Q: The target is preprotein translocase subunit SecB: MEQIKNSEFKFLGYRISKIECIIEDNFGVMSEKINHKINIINNFDSKNSRFVEVVLDISVKTESNSFNFFLQIKGGFEGNSEMDDILFKKLSQQNAPAILFPFARSIITSYTAQANIPPIILPALNFSQSN

The starting binder is a nanobody, numbered sequentially: QVQLVESGGGLVQAGASLRLSCAASGSTVNSPLGRMGWYRQAPGKQRELVAAIITANGNPNYADSVKGRFTISRDRAKNMVYLQMNSLKPEDTAVYYCNFLTLKNGEFEPSWGQGTQVTVSS

Computed backbone of the complex, before any changes:
């Protein structure tokens, strides 16, 4: 019964599994807004009921598709063995994406700077299910 | 807010060289996150990127059609951007535009010069 670390839900690290970027010859000719879309996938482990792999699929593109960027980032998370099942699922669906997203933001900013376009910094996002 | 003025265009024969210059003024350029570059537009075609330099890393980027022939460079002290164009071909004939590109409020926003004509005769 160990509560000393106050950590019932641990971030075990992340990896990048896919980056795709297409920049068309006409990129930068006209003013264009950026649209982004994030899909969240939870892969709960069948053997360890307190382990989840959380996947963010992040698409960032201009209205005309003159710039089109995709990032898939995967994070490992582990809950305490005594954690309530409903709490573990809630943390996996809300807290885990919130922990993982800042890494994705940094990756996207660094990549776009290296790709010789003005760096993209994604805004803060709400990972609440109610929204 | 940013003013860009190109010079150095003209009529040349195939195989010749030209050097384009772009003077940036107005001093309101947000330098670290901006991109300076050259675009061109041939008759009946869309405006296309030729070469660009971003301030953050200084590495150039080139369209495939000009690699090995064109060189972009920047003189930050003078707020100048140059395009050295060697081994010119008739298909390089276009109006060449200096460009400054920024990202503000989730929107890519270009600034343009008036352009300079380059004509390459056979």

A: Every structure and outcome here comes from computational prediction, not from measurement.

Q: Binder F108, in CDR3, rests against target F27, I34, T62, P118 and I120, while P60, in CDR2, grazes target N116. Do P to Y at position 60 and F to I at position 108 make the binder less effective?

A: Yes, it is predicted to be less effective. Y60 still only grazes the target. I108 keeps a backbone hydrogen bond with target E32 and adds one to S31, but loses T62, P118 and I120. Isoleucine is probably too small to span this hydrophobic patch.

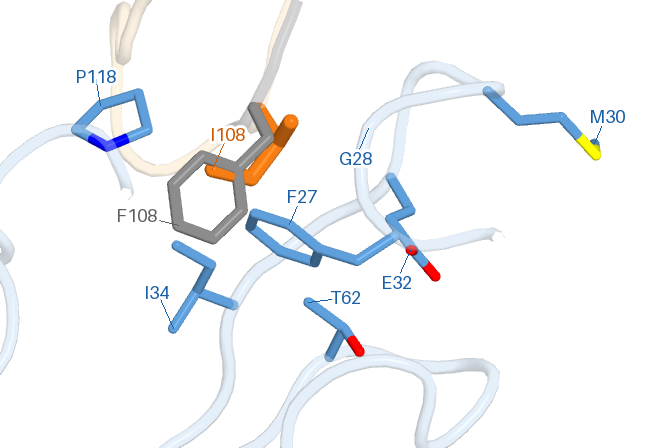
F to I at position 108, old side chain gray and new orange, with target residues including F27, I34 and P118 in blue. Dashes in these pictures mark polar contacts in a single prediction; the text follows the consensus of the predictions, so the two can differ.

Q: In CDR3, L101 touches target F27, G28 and P118, L103 touches target I34 and I120, and P110 touches target M30 and S31. Do L to V at position 101, L to I at 103, F to M at 108 and P to L at 110 give better affinity?

A: No, poorer predicted affinity. I103 and L110 keep their partners, but V101 retains only target P118, and M108 lies against only target F27 and E32. Thinner packing at those two positions is the likely cost.

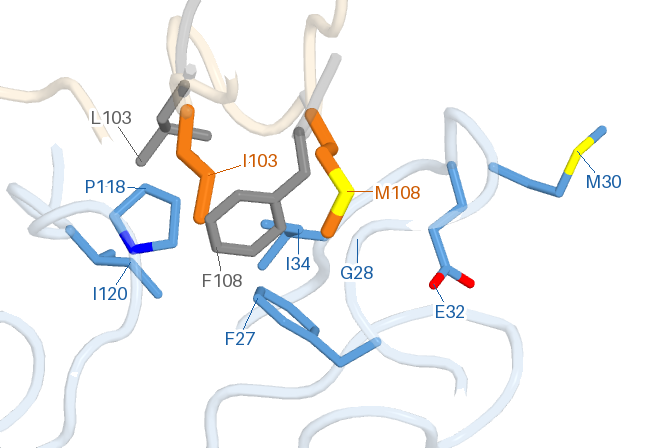
F to M at position 108 and L to I at 103, beside target F27, I34 and I120.

Q: Should a variant with F to W at position 108 and P to D at 110, changing those same contacts, bind worse than the baseline?

A: Yes, it is expected to bind far worse, and no reliable complex emerges. Tryptophan may crowd the patch, and aspartate may be repelled by target E32, but neither idea can be checked against contacts.

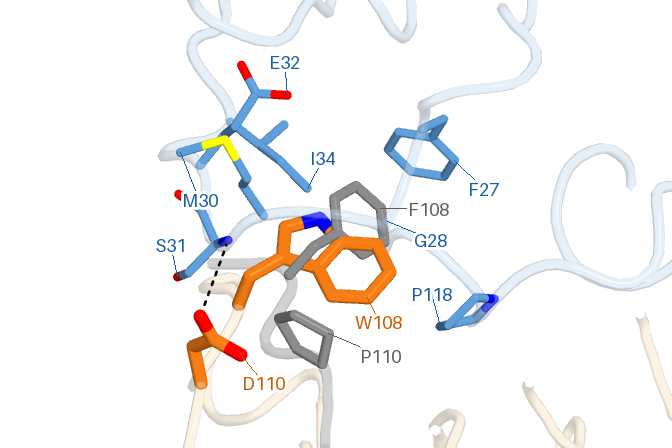
F to W at position 108 and P to D at 110, near target F27, M30 and E32.

Q: Binder E107 lies against target E32 and K33. Suppose E to W at position 107 came with L to F at 103 and P to A at 110. Would this be a poorer binder?

A: No, a better one in the prediction, and it becomes the baseline. F103 adds target I121, W107 adds target S31, and A110 hydrogen-bonds to that serine through its backbone. The aromatic rings plausibly bury more surface, though no substitution is isolated.

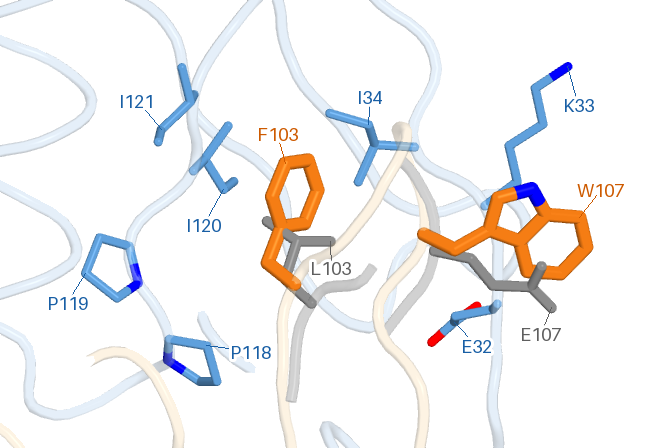
L to F at position 103 and E to W at 107, with target K33, I34 and I121.

Q: Binder R35, in CDR1, touches target P118, and binder G106 shares a backbone hydrogen bond with target I34. Will R to L at position 35, F to Y at 103, G to Y at 106 and W to Y at 107 let it engage more strongly?

A: No, less strongly, as modelled. Y103 trades packing against target I121 for a hydrogen bond to its backbone, Y106 gains target H36 and P123, and the other two keep their partners. These contacts do not explain the decline.

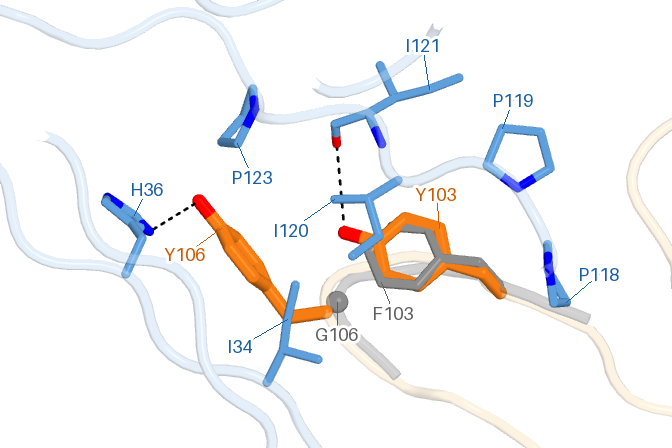
F to Y at position 103 and G to Y at 106, with target H36, I121 and P123.

Q: Binder L33, in CDR1, leans on target P119, and F108 still covers its patch. Do L to K at position 33 and F to K at 108 render the binder less effective?

A: Yes, far less effective by prediction, with no dependable placement on the target. Burying a charged lysine among hydrophobic residues is probably costly.

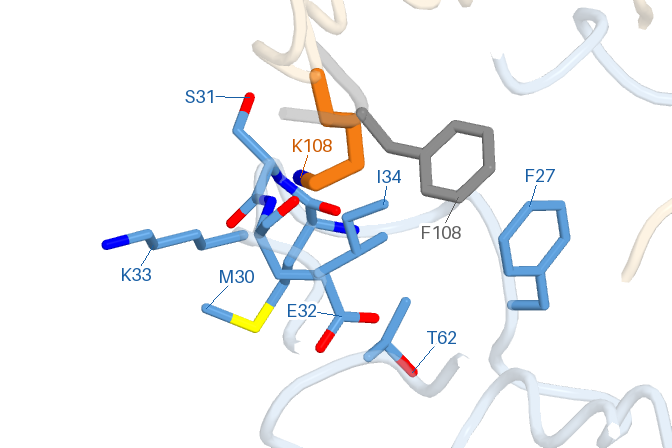
F to K at position 108, overlaid on the baseline pose near target F27, I34 and T62.

Q: Binder G106 and A110 hold target I34 and S31, respectively, through their backbones. Do G to R at position 106 and A to V at 110 improve affinity over the baseline?

A: No, predicted affinity is about equal, so the baseline stays. Both bonds persist, V110 adds target V29 and M30, and binder N99 bonds to target G28, with no evident net benefit. Backbone bonds can often survive a change of side chain.

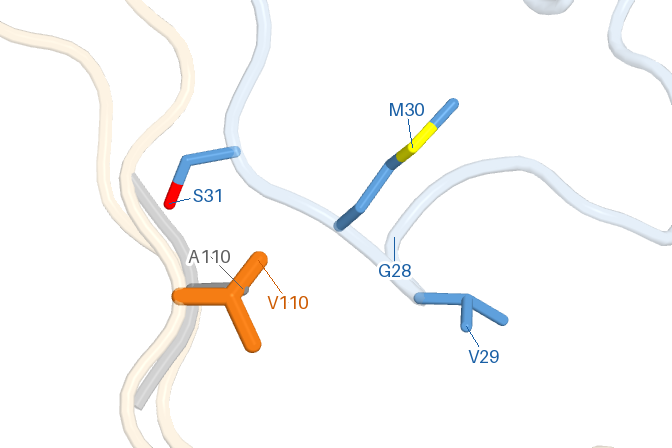
A to V at position 110, beside target V29, M30 and S31.

Q: Binder N57, in CDR2, skims target A113, while L33 and R35 meet the target's P119 and P118. Should L to K at position 33, R to K at 35, N to R at 57 and F to I at 108 make binding worse?

A: Yes, computed binding is worse than the baseline's. The lysines keep the prolines, but R57 finds no lasting partner and I108 loses target T62 and I120. Binder Y39 and L101 also release target F27. Again, the patch seems underfilled.

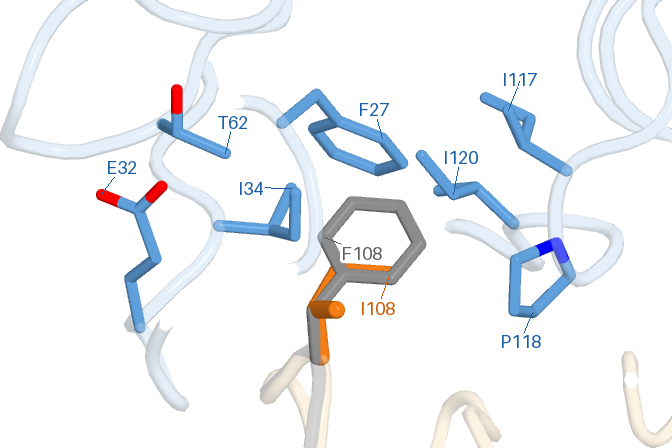
F to I at position 108, among target F27, I34, T62 and I120.

Q: Binder I54, in CDR2, sits against target N116 and I117. Suppose I to L at position 54 were present, with L to N at 33, beside target P119. Would the binder be poorer?

A: No, it is predicted to be better, and both substitutions carry forward. L54 additionally reaches A113 in a target helix, and binder R35 regains a hydrogen bond to the backbone of target N116. N33 merely brushes target P118. Leucine's shape may fit better at 54, though either change could be responsible.

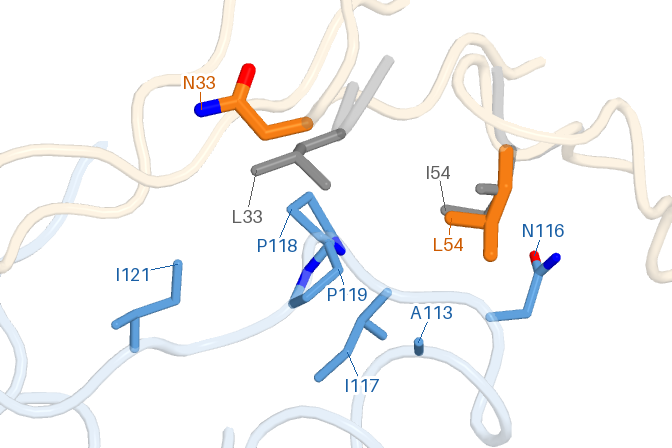
I to L at position 54 and L to N at 33, with target A113, N116 and P119.

Q: Binder M36 has no stable contact, T102 and E109 graze target P118 and S31, and G106 offers only its backbone. Will M to F at position 36, T to R at 102, G to M at 106 and E to L at 109 strengthen engagement?

A: Yes, modelled engagement is stronger, making this the baseline. M106 keeps the backbone bond and lays its flexible, nonpolar side chain against target I34, H36, L122 and P123, while binder F103 gains target P119. The other three add no contacts, so the new packing is a plausible but unproven cause.

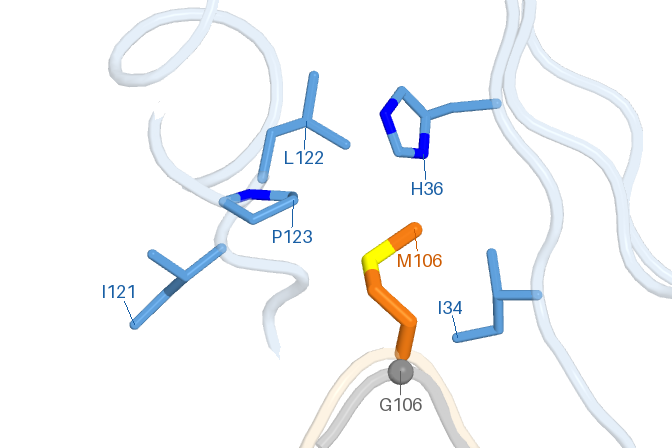
G to M at position 106, with target I34, H36, L122 and P123.

Q: Binder A52, in CDR2, just reaches target N116. Does A to N at position 52, with F to K at 108 in the hydrophobic patch, make the binder less effective?

A: Yes, it is predicted to be far less effective, and its position on the target becomes uncertain. Both variants with K108 behave this way, which casts suspicion on the lysine.

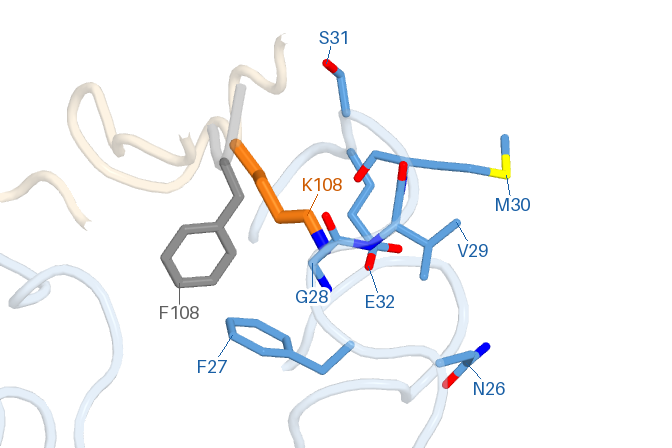
F to K at position 108, superimposed on the baseline pose near target F27, M30 and E32.

Q: Binder L101, F103 and F108 together cover target F27, I34 and P118 through I121. Do L to M at position 101, F to L at 103 and F to L at 108 give better affinity?

A: No, far poorer computed affinity. M101 preserves its contacts, but L103 touches only target P118 and I120, and L108 packs against only target F27 and I34. Being hydrophobic is apparently not enough: each ring bridged two target segments that these leucines do not.

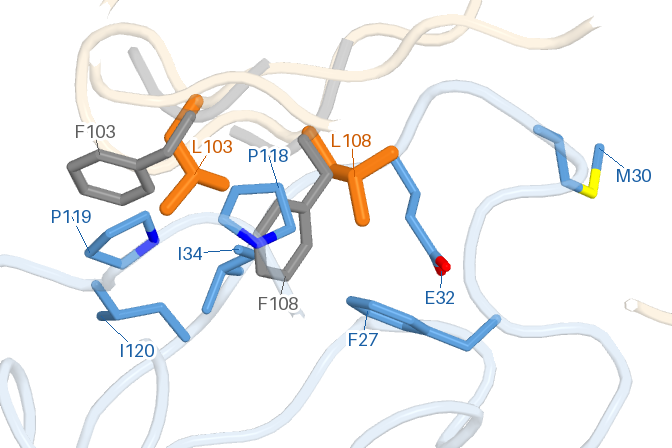
F to L at positions 103 and 108, with target F27, I34, P118 and I120.

Q: Binder R102 skims target P118, M106 covers the area around target H36, and W107 lies along target S31 to K33. Should a variant with R to I at position 102, M to G at 106 and W to E at 107 bind worse?

A: Yes, it is expected to bind worse than the baseline. I102 changes little, but G106 keeps only its backbone bond and E107 only target K33. This undoes earlier gains in packing, which suggests they matter.

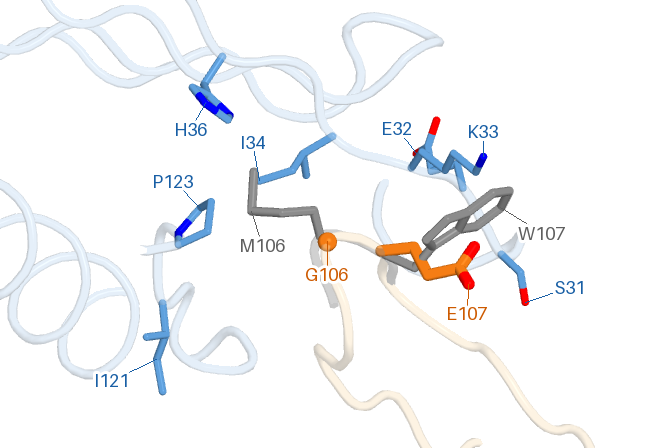
M to G at position 106 and W to E at 107, with target K33, I34 and H36.

Q: Binder I53 has no persistent contact, L101 meets target F27, G28 and P118, and F103 meets target I34 and P119 through I121. With I to M at position 53, L to W at 101 and F to G at 103, would the binder be poorer?

A: Yes, far poorer in the prediction. M53 grazes target N116 and W101 keeps the same partners, but G103 only brushes target P118. Removing the ring probably leaves hydrophobic surface uncovered.

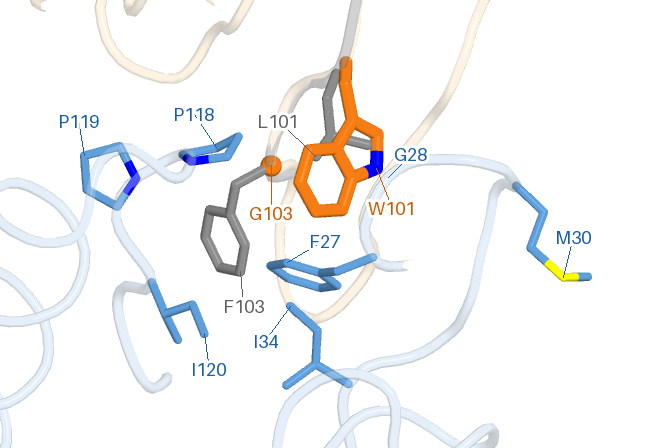
L to W at position 101 and F to G at 103, near target F27, P118 and I120.

Q: Binder L54 touches target A113, N116 and I117. Will L to I at position 54, with F to N at 103 replacing that same ring, let the binder engage more strongly?

A: No, far less strongly as modelled, with no trustworthy bound arrangement. Earlier baselines accommodate I54, so the likelier problem is a small, polar asparagine facing the target's isoleucines.

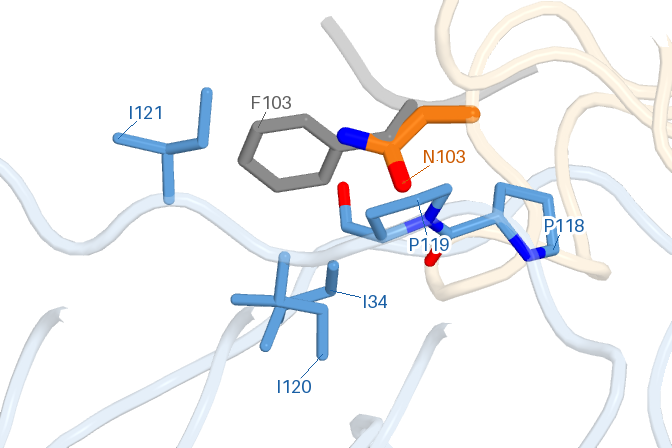
F to N at position 103, placed on the baseline pose beside target I34, I120 and I121.

Q: Binder N33 lightly touches target P118, P119 and I121, and L109 skims target S31. Do N to Q at position 33 and L to E at 109 render it less effective?

A: No, it is predicted to be about equally effective, and the baseline stands. The longer Q33 settles against target P119 and I121 and hydrogen-bonds to the proline's backbone, while E109 stays peripheral. Extra contacts need not bring a net gain.

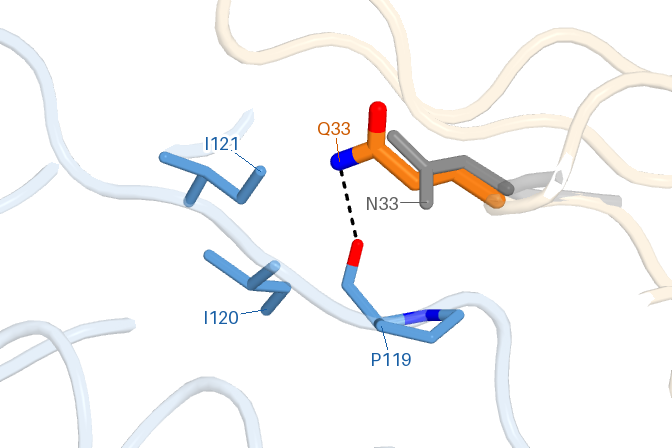
N to Q at position 33, with target P119, I120 and I121.

Q: Binder N99 bonds to the backbone of target G28, and A110 meets target M30 and S31. Do N to S at position 99 and A to Q at 110, with L to F at 101 and W to S at 107, improve affinity?

A: No, predicted affinity is poorer. F101 keeps leucine's partners and Q110 adds a bond to target G28, but S99 loses contact and S107 only skims the target strand where tryptophan lay. Those losses may outweigh the gain.

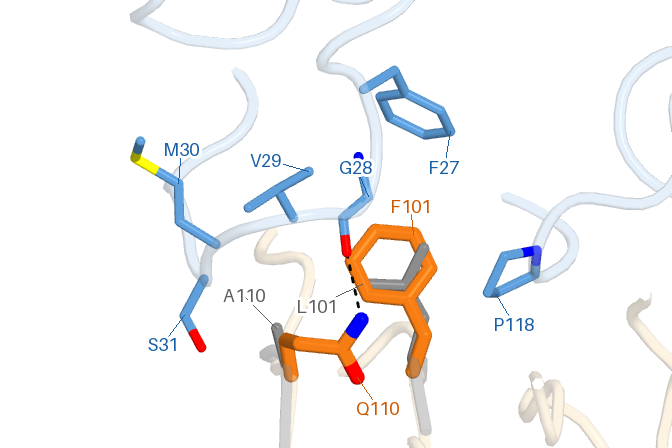
L to F at position 101 and A to Q at 110, with target F27, G28 and M30.

Q: Take N to R at position 99, W to S at 107, F to M at 108 and L to Y at 109, replacing residues that touch the target between F27 and I34. Should this variant bind worse?

A: Yes, it is expected to bind far worse. R99 keeps the bond to target G28 and Y109 remains marginal. S107 gives up close packing, M108 loses target T62, and binder F103 loses target P119. Removing two neighboring aromatic side chains is the likely reason.

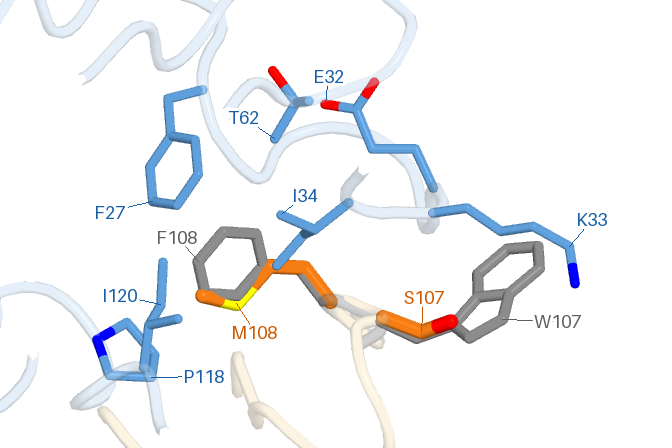
F to M at position 108 and W to S at 107, with target F27, K33 and T62.

Q: Which design comes out best overall?

A: This one, predicted to bind far better than the start, with a confidently modelled interface: QVQLVESGGGLVQAGASLRLSCAASGSTVNSPNGRFGWYRQAPGKQRELVAAILTANGNPNYADSVKGRFTISRDRAKNMVYLQMNSLKPEDTAVYYCNFLRFKNMWFLASWGQGTQVTVSS

It carries N33, F36, L54, R102, F103, M106, W107, L109 and A110.

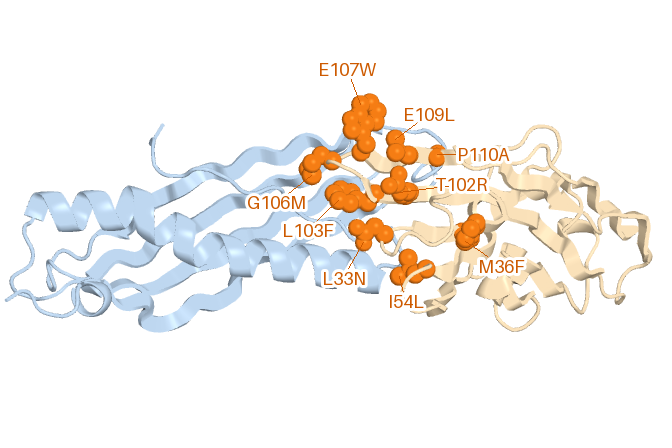
The whole final complex, target pale blue and binder pale orange, with side chains that differ from the start as orange spheres.

Q: What does this target want from a binder?

A: The predictions favor a CDR3 that pairs with the target strand, through backbone bonds from binder positions 106 and 108 to target I34 and E32, and covers the adjacent hydrophobic surface. They favor phenylalanine at 103 and 108, bridging that strand and the target loop around I120, with methionine at 106, tryptophan at 107 and leucine at 101. Binder L54 extends the packing to target A113, while binder R35, Y39, N99 and W112 supply hydrogen bonds to the target's backbone. Binder positions 33 and 109 seem more tolerant.

They disfavor replacing F108, even with another hydrophobic residue and especially with lysine, and putting small or polar side chains at 103 or 107. Since every variant combines substitutions, these preferences for single positions remain inferences.